# Designing a minibinder against the LexA repressor

The target is the bacterial LexA repressor: MMTSSEFRQIREQLGLTQEELAAALRTTRVSVARYESGMRRISGAVQVAITQLANRTQIPMAGVVAAGLPIEPVTQSEWVEVPPGMVRKGETFALRVKGESMIEDGILPGDLVVVRKQATAHNGQTVVALVNREATIKTYFKRATNIELHPANVAMKPFVVTPEDEFSIEGVLVGVIRHCENA

The starting binder is: SPKRLRLTNKDGETIILTPDDYPPGFDIKEFLESDDDPDEEKRILLSVFASQKGGIDNPDDLKAELV

The two are predicted to dock like this:
Amino acid sequence: MMTSSEFRQIREQLGLTQEELAAALRTTRVSVARYESGMRRISGAVQVAITQLANRTQIPMAGVVAAGLPIEPVTQSEWVEVPPGMVRKGETFALRVKGESMIEDGILPGDLVVVRKQATAHNGQTVVALVNREATIKTYFKRATNIELHPANVAMKPFVVTPEDEFSIEGVLVGVIRHCENA
Amino acid sequence: SPKRLRLTNKDGETIILTPDDYPPGFDIKEFLESDDDPDEEKRILLSVFASQKGGIDNPDDLKAELV
Repeated sequence: MMTSSEFRQIREQLGLTQEELAAALRTTRVSVARYESGMRRISGAVQVAITQLANRTQIPMAGVVAAGLPIEPVTQSEWVEVPPGMVRKGETFALRVKGESMIEDGILPGDLVVVRKQATAHNGQTVVALVNREATIKTYFKRATNIELHPANVAMKPFVVTPEDEFSIEGVLVGVIRHCENA
Repeated sequence: SPKRLRLTNKDGETIILTPDDYPPGFDIKEFLESDDDPDEEKRILLSVFASQKGGIDNPDDLKAELV
């Protein structure tokens, strides 16, 4: 049985106010406040509901990415924690950036790139894509006759995907998580 | 999958949940048939499952049917 303290702790770990959690559970802020104060018993259903919300803030570490190489899958079940807004819809996974080959695109070694798996993208979205079996992270634009992949550095020229290129979108970049150790 | 759940909202929108939409080991049939939880709190859980699955604009006040 979940205690009122455990319920509050999960809400705080999710970074939600009582009002935001109430919206997520489709209940009232007063009900959430009563759960957290112990004025209302937390049933098994409510325990599963809030636990389900918390579990959706972890995503699988699916592989390692370095520009110019195929994506290397990992062979273990590793999960990484991400802000809840990154996992609200569809299948989401993380890739660890290896080496310095993506620095020109603002992606540093050791970064976690959070990707929503999908085969298509809208103009202006940053994608993780394979071009001729080599990984790249670029801003996607579909033009009348071609696809352009724009680097983050606006001084660099876009890559034009031709019909002779093998091209696939692995997903849309949702975010980058970087540990900054300055101590 | 053998334990699917059809959820229908007031507008007639319908989604199907499968075991991948539940926590590991969660028995959806036992949950629906049990009287251990108040109806309001069962609704909360179904709404959370539906919201996370997607494909339904209003995941409130869902009717549930095993399929």

All structures here are computer models, and the binding effects are predicted from them rather than measured.

## The acidic patch and the middle of helix 2

Step 1 makes the binder mutations P23I/E41L. P23, in a loop, rests against target V48 and Q52. E41, in helix 2, hydrogen-bonds to target Y35 and S43, touches target V46 and forms a salt bridge with target R40. The thing to know about this pair is that it greatly weakens the predicted interaction. No reliable bound arrangement emerges. Leucine cannot make glutamate's polar bonds, though either mutation may contribute.

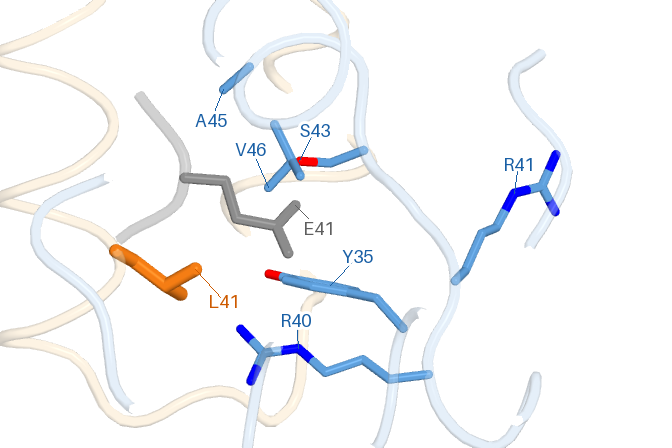
E41L near target Y35, R40 and S43, with the old side chain gray, the new one orange and target residues blue. Here and below, any dashes link polar atoms that lie close in one sampled model; the description keeps to bonds found in a majority of the models.

Step 2 changes that same glutamate alone. The E41V variant is built from the working design, still the starting sequence, and is predicted to be the weaker binder. Its placement is uncertain, but the result suggests that this polar patch prefers a carboxylate to a hydrocarbon.

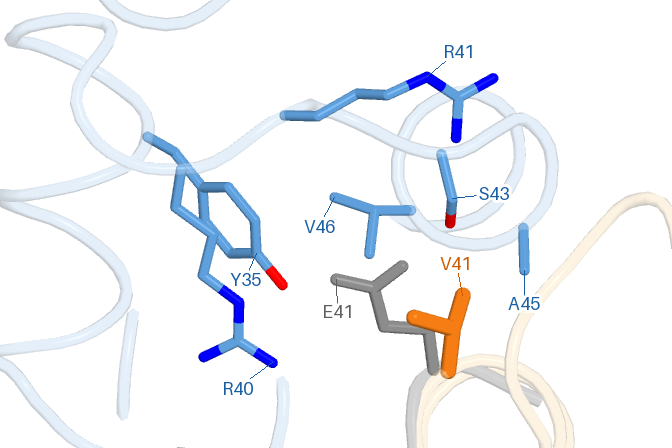
E41V overlaid on the earlier pose, near target Y35, R40 and S43.

Step 3 alters two loop aspartates. Binder D37 hydrogen-bonds to target S43 and the backbone of target G44 and A45, while binder D60 pairs with target R26. When D37W/D60K is introduced, the modelled complex is far weaker. It has no dependable geometry. Losing an acid at the start of a target helix could be costly, as could placing lysine beside arginine.

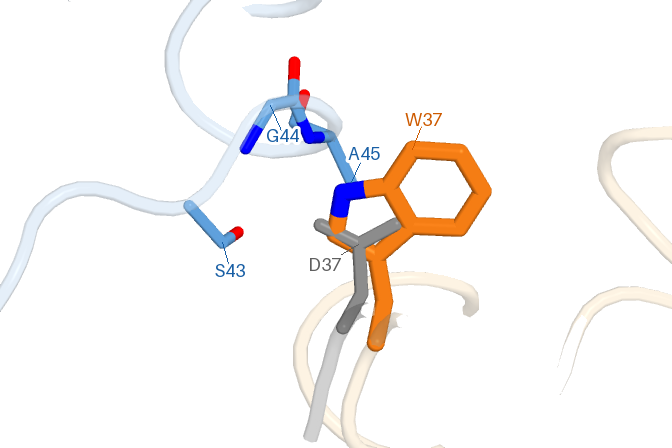
D37W beside target S43, G44 and A45.

Step 4 is V48T, at a helix 2 valine nestled among target L25, A49, Q52 and L53. According to the prediction, the variant binds far worse than the working design. Its contacts cannot be assigned. Threonine is nearly valine's size, so the likely cost is a hydroxyl in mostly nonpolar surroundings.

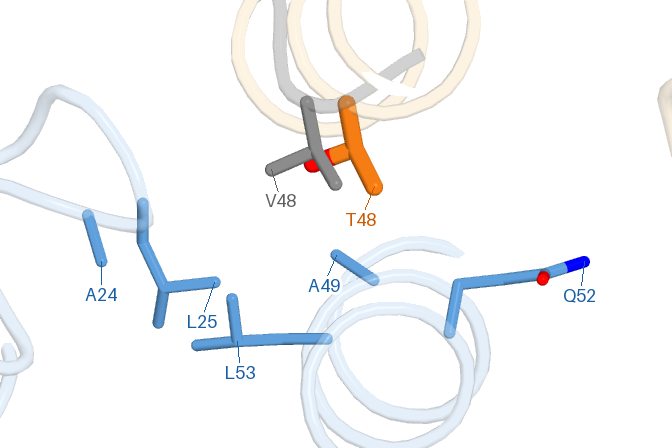
V48T among target L25, A49, Q52 and L53.

## The periphery and the neighbourhood of target R26

Step 5, D20V/K42L, replaces a loop aspartate that grazes target R56 and a helix 2 lysine that brushes target A45. The predicted verdict: probably a much worse binder. The model finds no convincing placement, and such faint original contacts do not explain the loss.

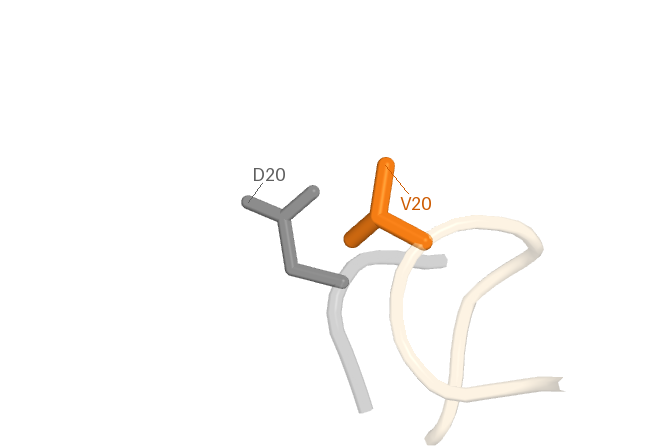
D20V, with no target residue near enough to draw.

Step 6 is S51A/K63T, in helix 2 and strand 3, where neither residue keeps steady contact with LexA. The point to know is that the pair strengthens the predicted interaction, and it joins the working design. The new residues also lack steady contacts, and binder V48 loses touch with target Q52, so contacts do not account for the gain. Alanine's preference for helices may help.

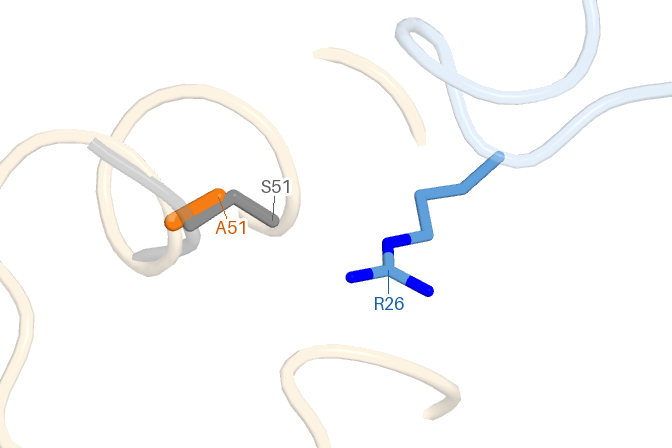
S51A with target R26.

Step 7 is Y22F/P59I, both in loops. Y22 has no lasting target contact, while P59 lies against target R26. Built from the working design, this variant is predicted to be the stronger binder, and both mutations are kept. I59 still meets target R26, and F22 finds no steady partner. Binder V48 regains target Q52, while binder P23 and F31 lose their packing. Isoleucine may suit the arginine's hydrocarbon stem, but its effect cannot be separated from that of Y22F.

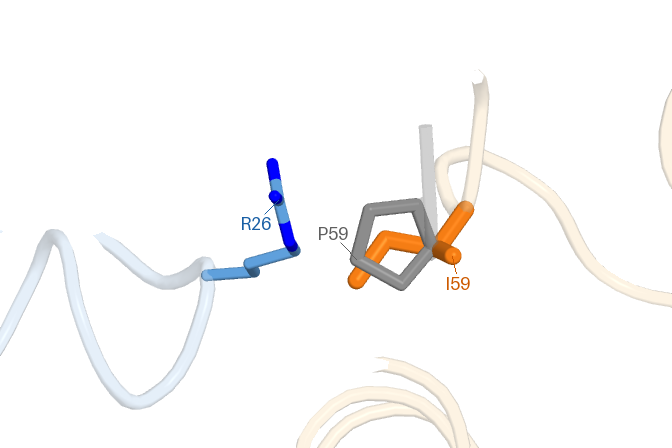
P59I beside target R26.

Step 8 changes two binder residues that lean on target R26, S47 in helix 2 and the new I59. When S47M/I59T is introduced, the computed complex is much weaker. No trustworthy pose results. Methionine may crowd the arginine, or threonine may offer it too little nonpolar surface.

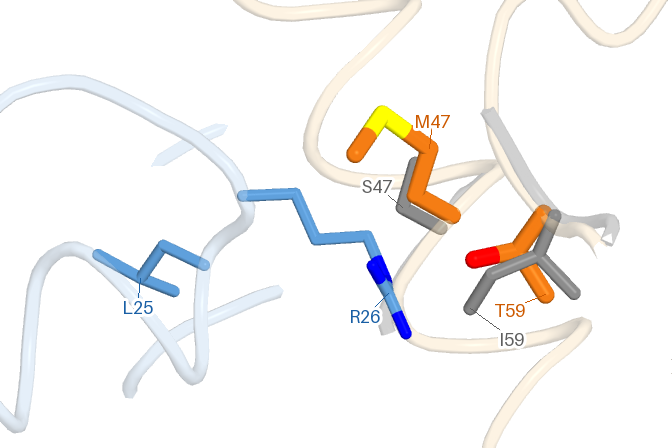
S47M/I59T overlaid on the earlier pose, near target L25 and R26.

Step 9, I59M, revisits the loop's contact with target R26 alone. By the prediction, it binds about as well as the working design, which keeps I59. Methionine maintains the packing, although binder D60 loses its salt bridge to that arginine. Either hydrophobic side chain seems adequate, and the bridge may be dispensable.

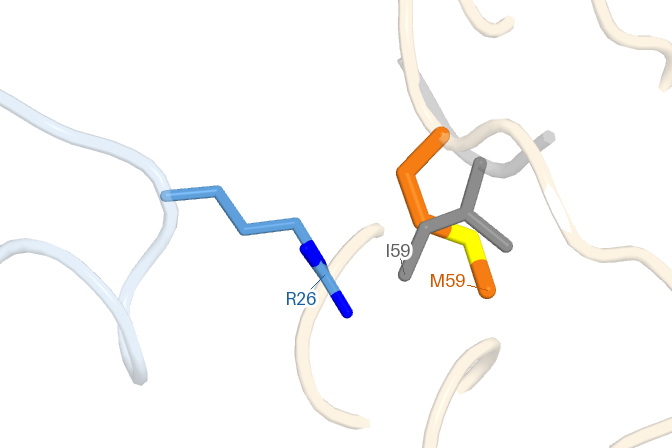
I59M beside target R26.

## The first half of helix 2

Step 10, I44L, replaces an isoleucine seated against target L25 and T27. The computed verdict: probably a far poorer binder. The variant cannot be placed with confidence. Since the two residues are isomers, shape probably matters here beyond hydrophobicity.

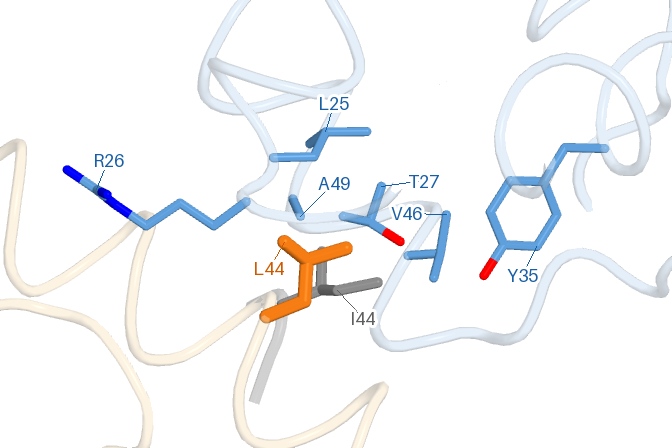
I44L overlaid on the earlier pose, near target L25, T27 and Y35.

Step 11, E41D, shortens the acid that engages target Y35, R40, S43 and V46. The thing to know about E41D is that it strengthens the predicted interaction, so it is carried forward. Aspartate keeps the hydrogen bonds and salt bridge, giving up only the packing against target Y35. A shorter, less flexible side chain may hold the same network at a lower entropic cost.

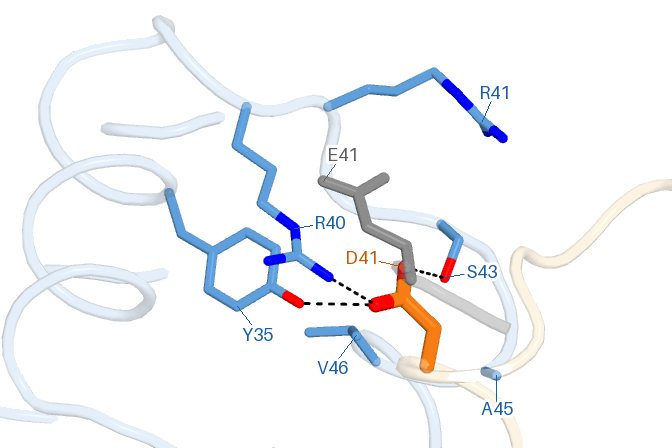
E41D among target Y35, R40, S43 and V46.

Step 12 is K42F/I44M. K42 only skims target A45, while I44 sits on target L25 and T27. Made from the working design, this variant is predicted to be much the weaker binder. F42 remains marginal, M44 additionally reaches target Y35, V46 and A49, and binder F31 and D37 gain contacts. The added contacts do not explain the loss. Possibly methionine fits less well than a rigid, beta-branched residue, or removing the lysine is costly.

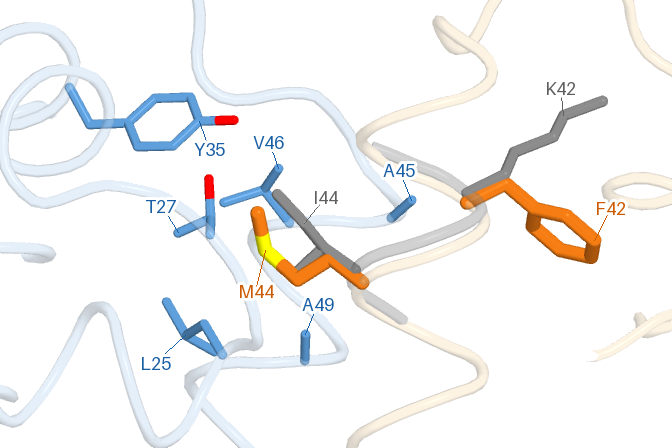
K42F/I44M near target L25, T27, Y35 and A45.

Step 13 changes D41, bonded to target Y35, R40 and S43, and L45, which covers target A45 and V48. With D41N/L45Y introduced, the modelled complex is far weaker. Its geometry is unresolved. Asparagine lacks the charge for a salt bridge, and tyrosine may be too bulky, so either could be responsible.

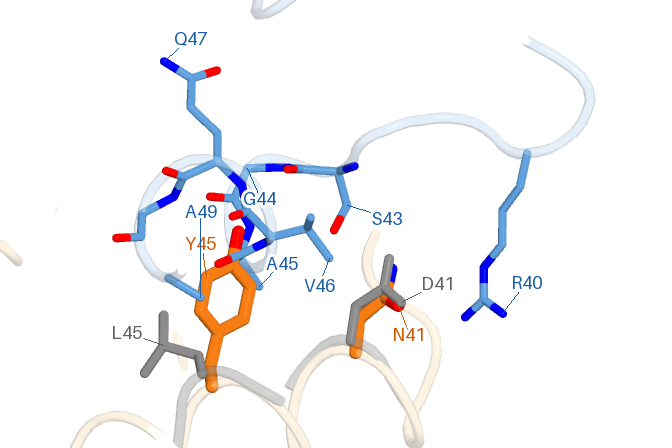
D41N/L45Y overlaid on the earlier pose, near target R40, S43, A45 and V48.

## Along the target helix bearing A45 and Q52

Step 14 is F49Y/Q52F, in helix 2. Binder F49 touches target V48 and Q52, while binder Q52 hydrogen-bonds to target Q52 and lies against target R56. According to the prediction, this variant binds worse than the working design. Y49 adds a hydrogen bond to target Q52, whereas F52 loses its own and reaches target L53. The new bond may be a poor substitute for glutamine's, though neither mutation is tested alone.

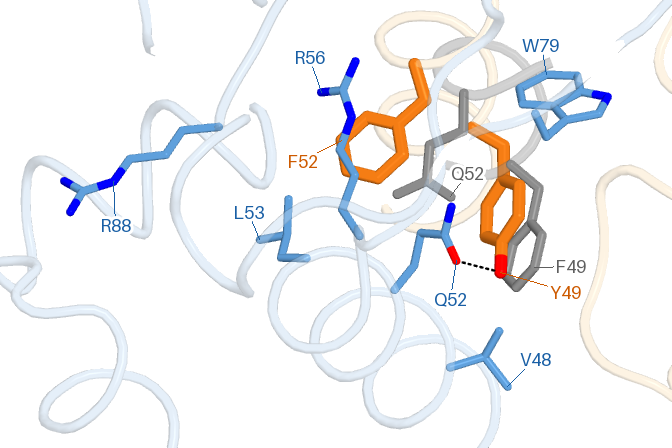
F49Y/Q52F near target V48, Q52, L53 and R56.

Step 15, L45F, changes only the leucine over target A45 and V48. The prediction reads: probably a worse binder. Phenylalanine keeps those partners, but binder E40 loses its salt bridge to target R40. A ring may shift the helix, which would also fit the earlier result involving tyrosine.

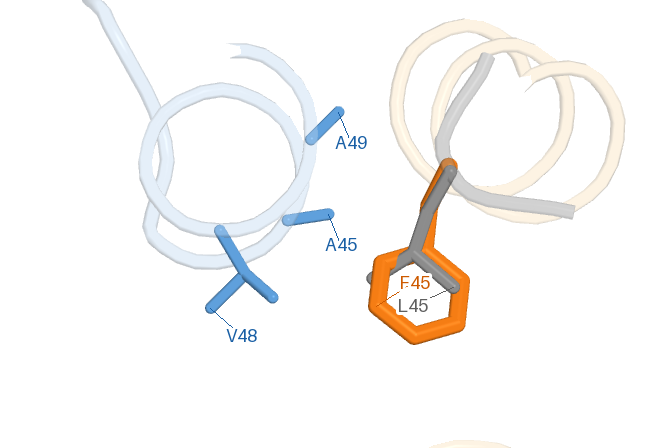
L45F against target A45, V48 and A49.

Step 16, K53F, replaces a helix 2 lysine that hardly reaches target W79. What to know about this mutation is that it weakens the predicted interaction. The ring only grazes target Q52 and R56, so it apparently trades a well-solvated charge for little useful packing.

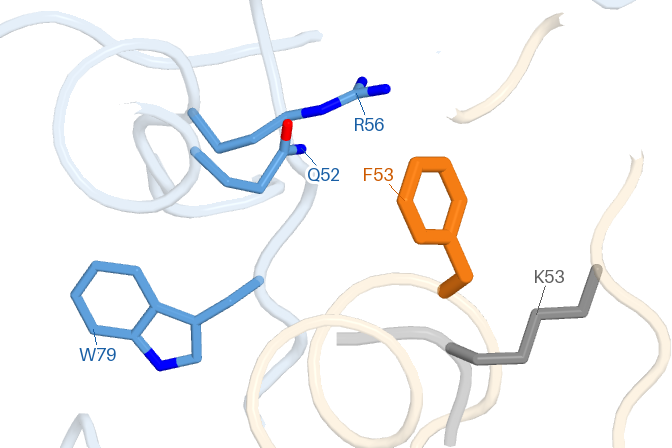
K53F near target Q52, R56 and W79.

Step 17, V48L, returns to the binder valine among target L25, A49, Q52 and L53. Built from the working design, the variant is expected to be the weaker binder. Leucine retains only target A49 and Q52, and binder S47 loses touch with target R26. The longer side chain seems to seat the helix less well.

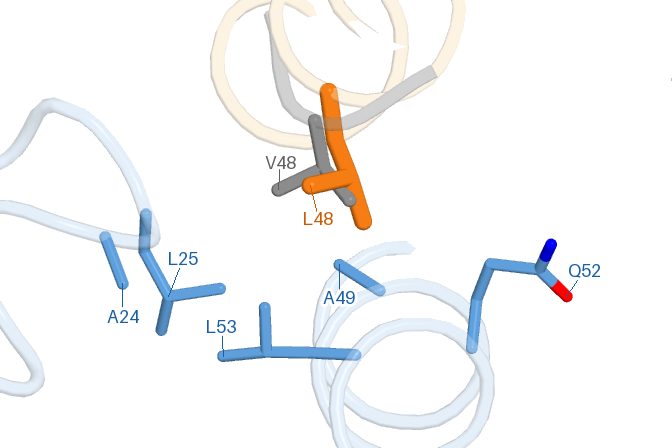
V48L among target L25, A49, Q52 and L53.

## The whole interface

The best design carries Y22F/E41D/S51A/P59I/K63T and is predicted to bind far better than the start, with a confidently modelled interface.

Its sequence is: SPKRLRLTNKDGETIILTPDDFPPGFDIKEFLESDDDPDEDKRILLSVFAAQKGGIDNIDDLTAELV

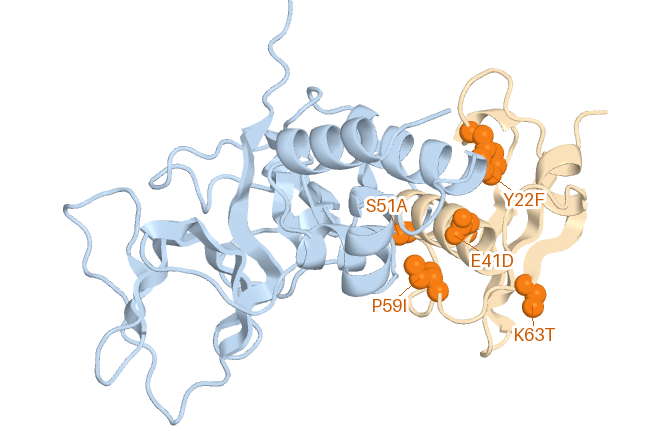
The final complex, with the target pale blue, the binder pale orange and the changed side chains as orange spheres.

The predictions favor a binder whose helix 2 presents a closely fitted aliphatic face: I44 against target L25 and T27, L45 against target A45 and V48, and binder V48 among target L25, A49 and L53. Beside it they favor an acid at binder position 41, preferably aspartate, to engage target Y35, R40 and S43.

Binder D37 and E40 extend that polar patch, and binder F49 and Q52 meet target Q52, although their individual contributions are untested. At binder position 59, isoleucine or methionine suits target R26.

The models argue against removing the charge at binder position 41, placing a ring at 45 or 53, and reshaping 44 or 48. Even conservative swaps on that face lower predicted binding, and added contacts alone are no sign of a better design.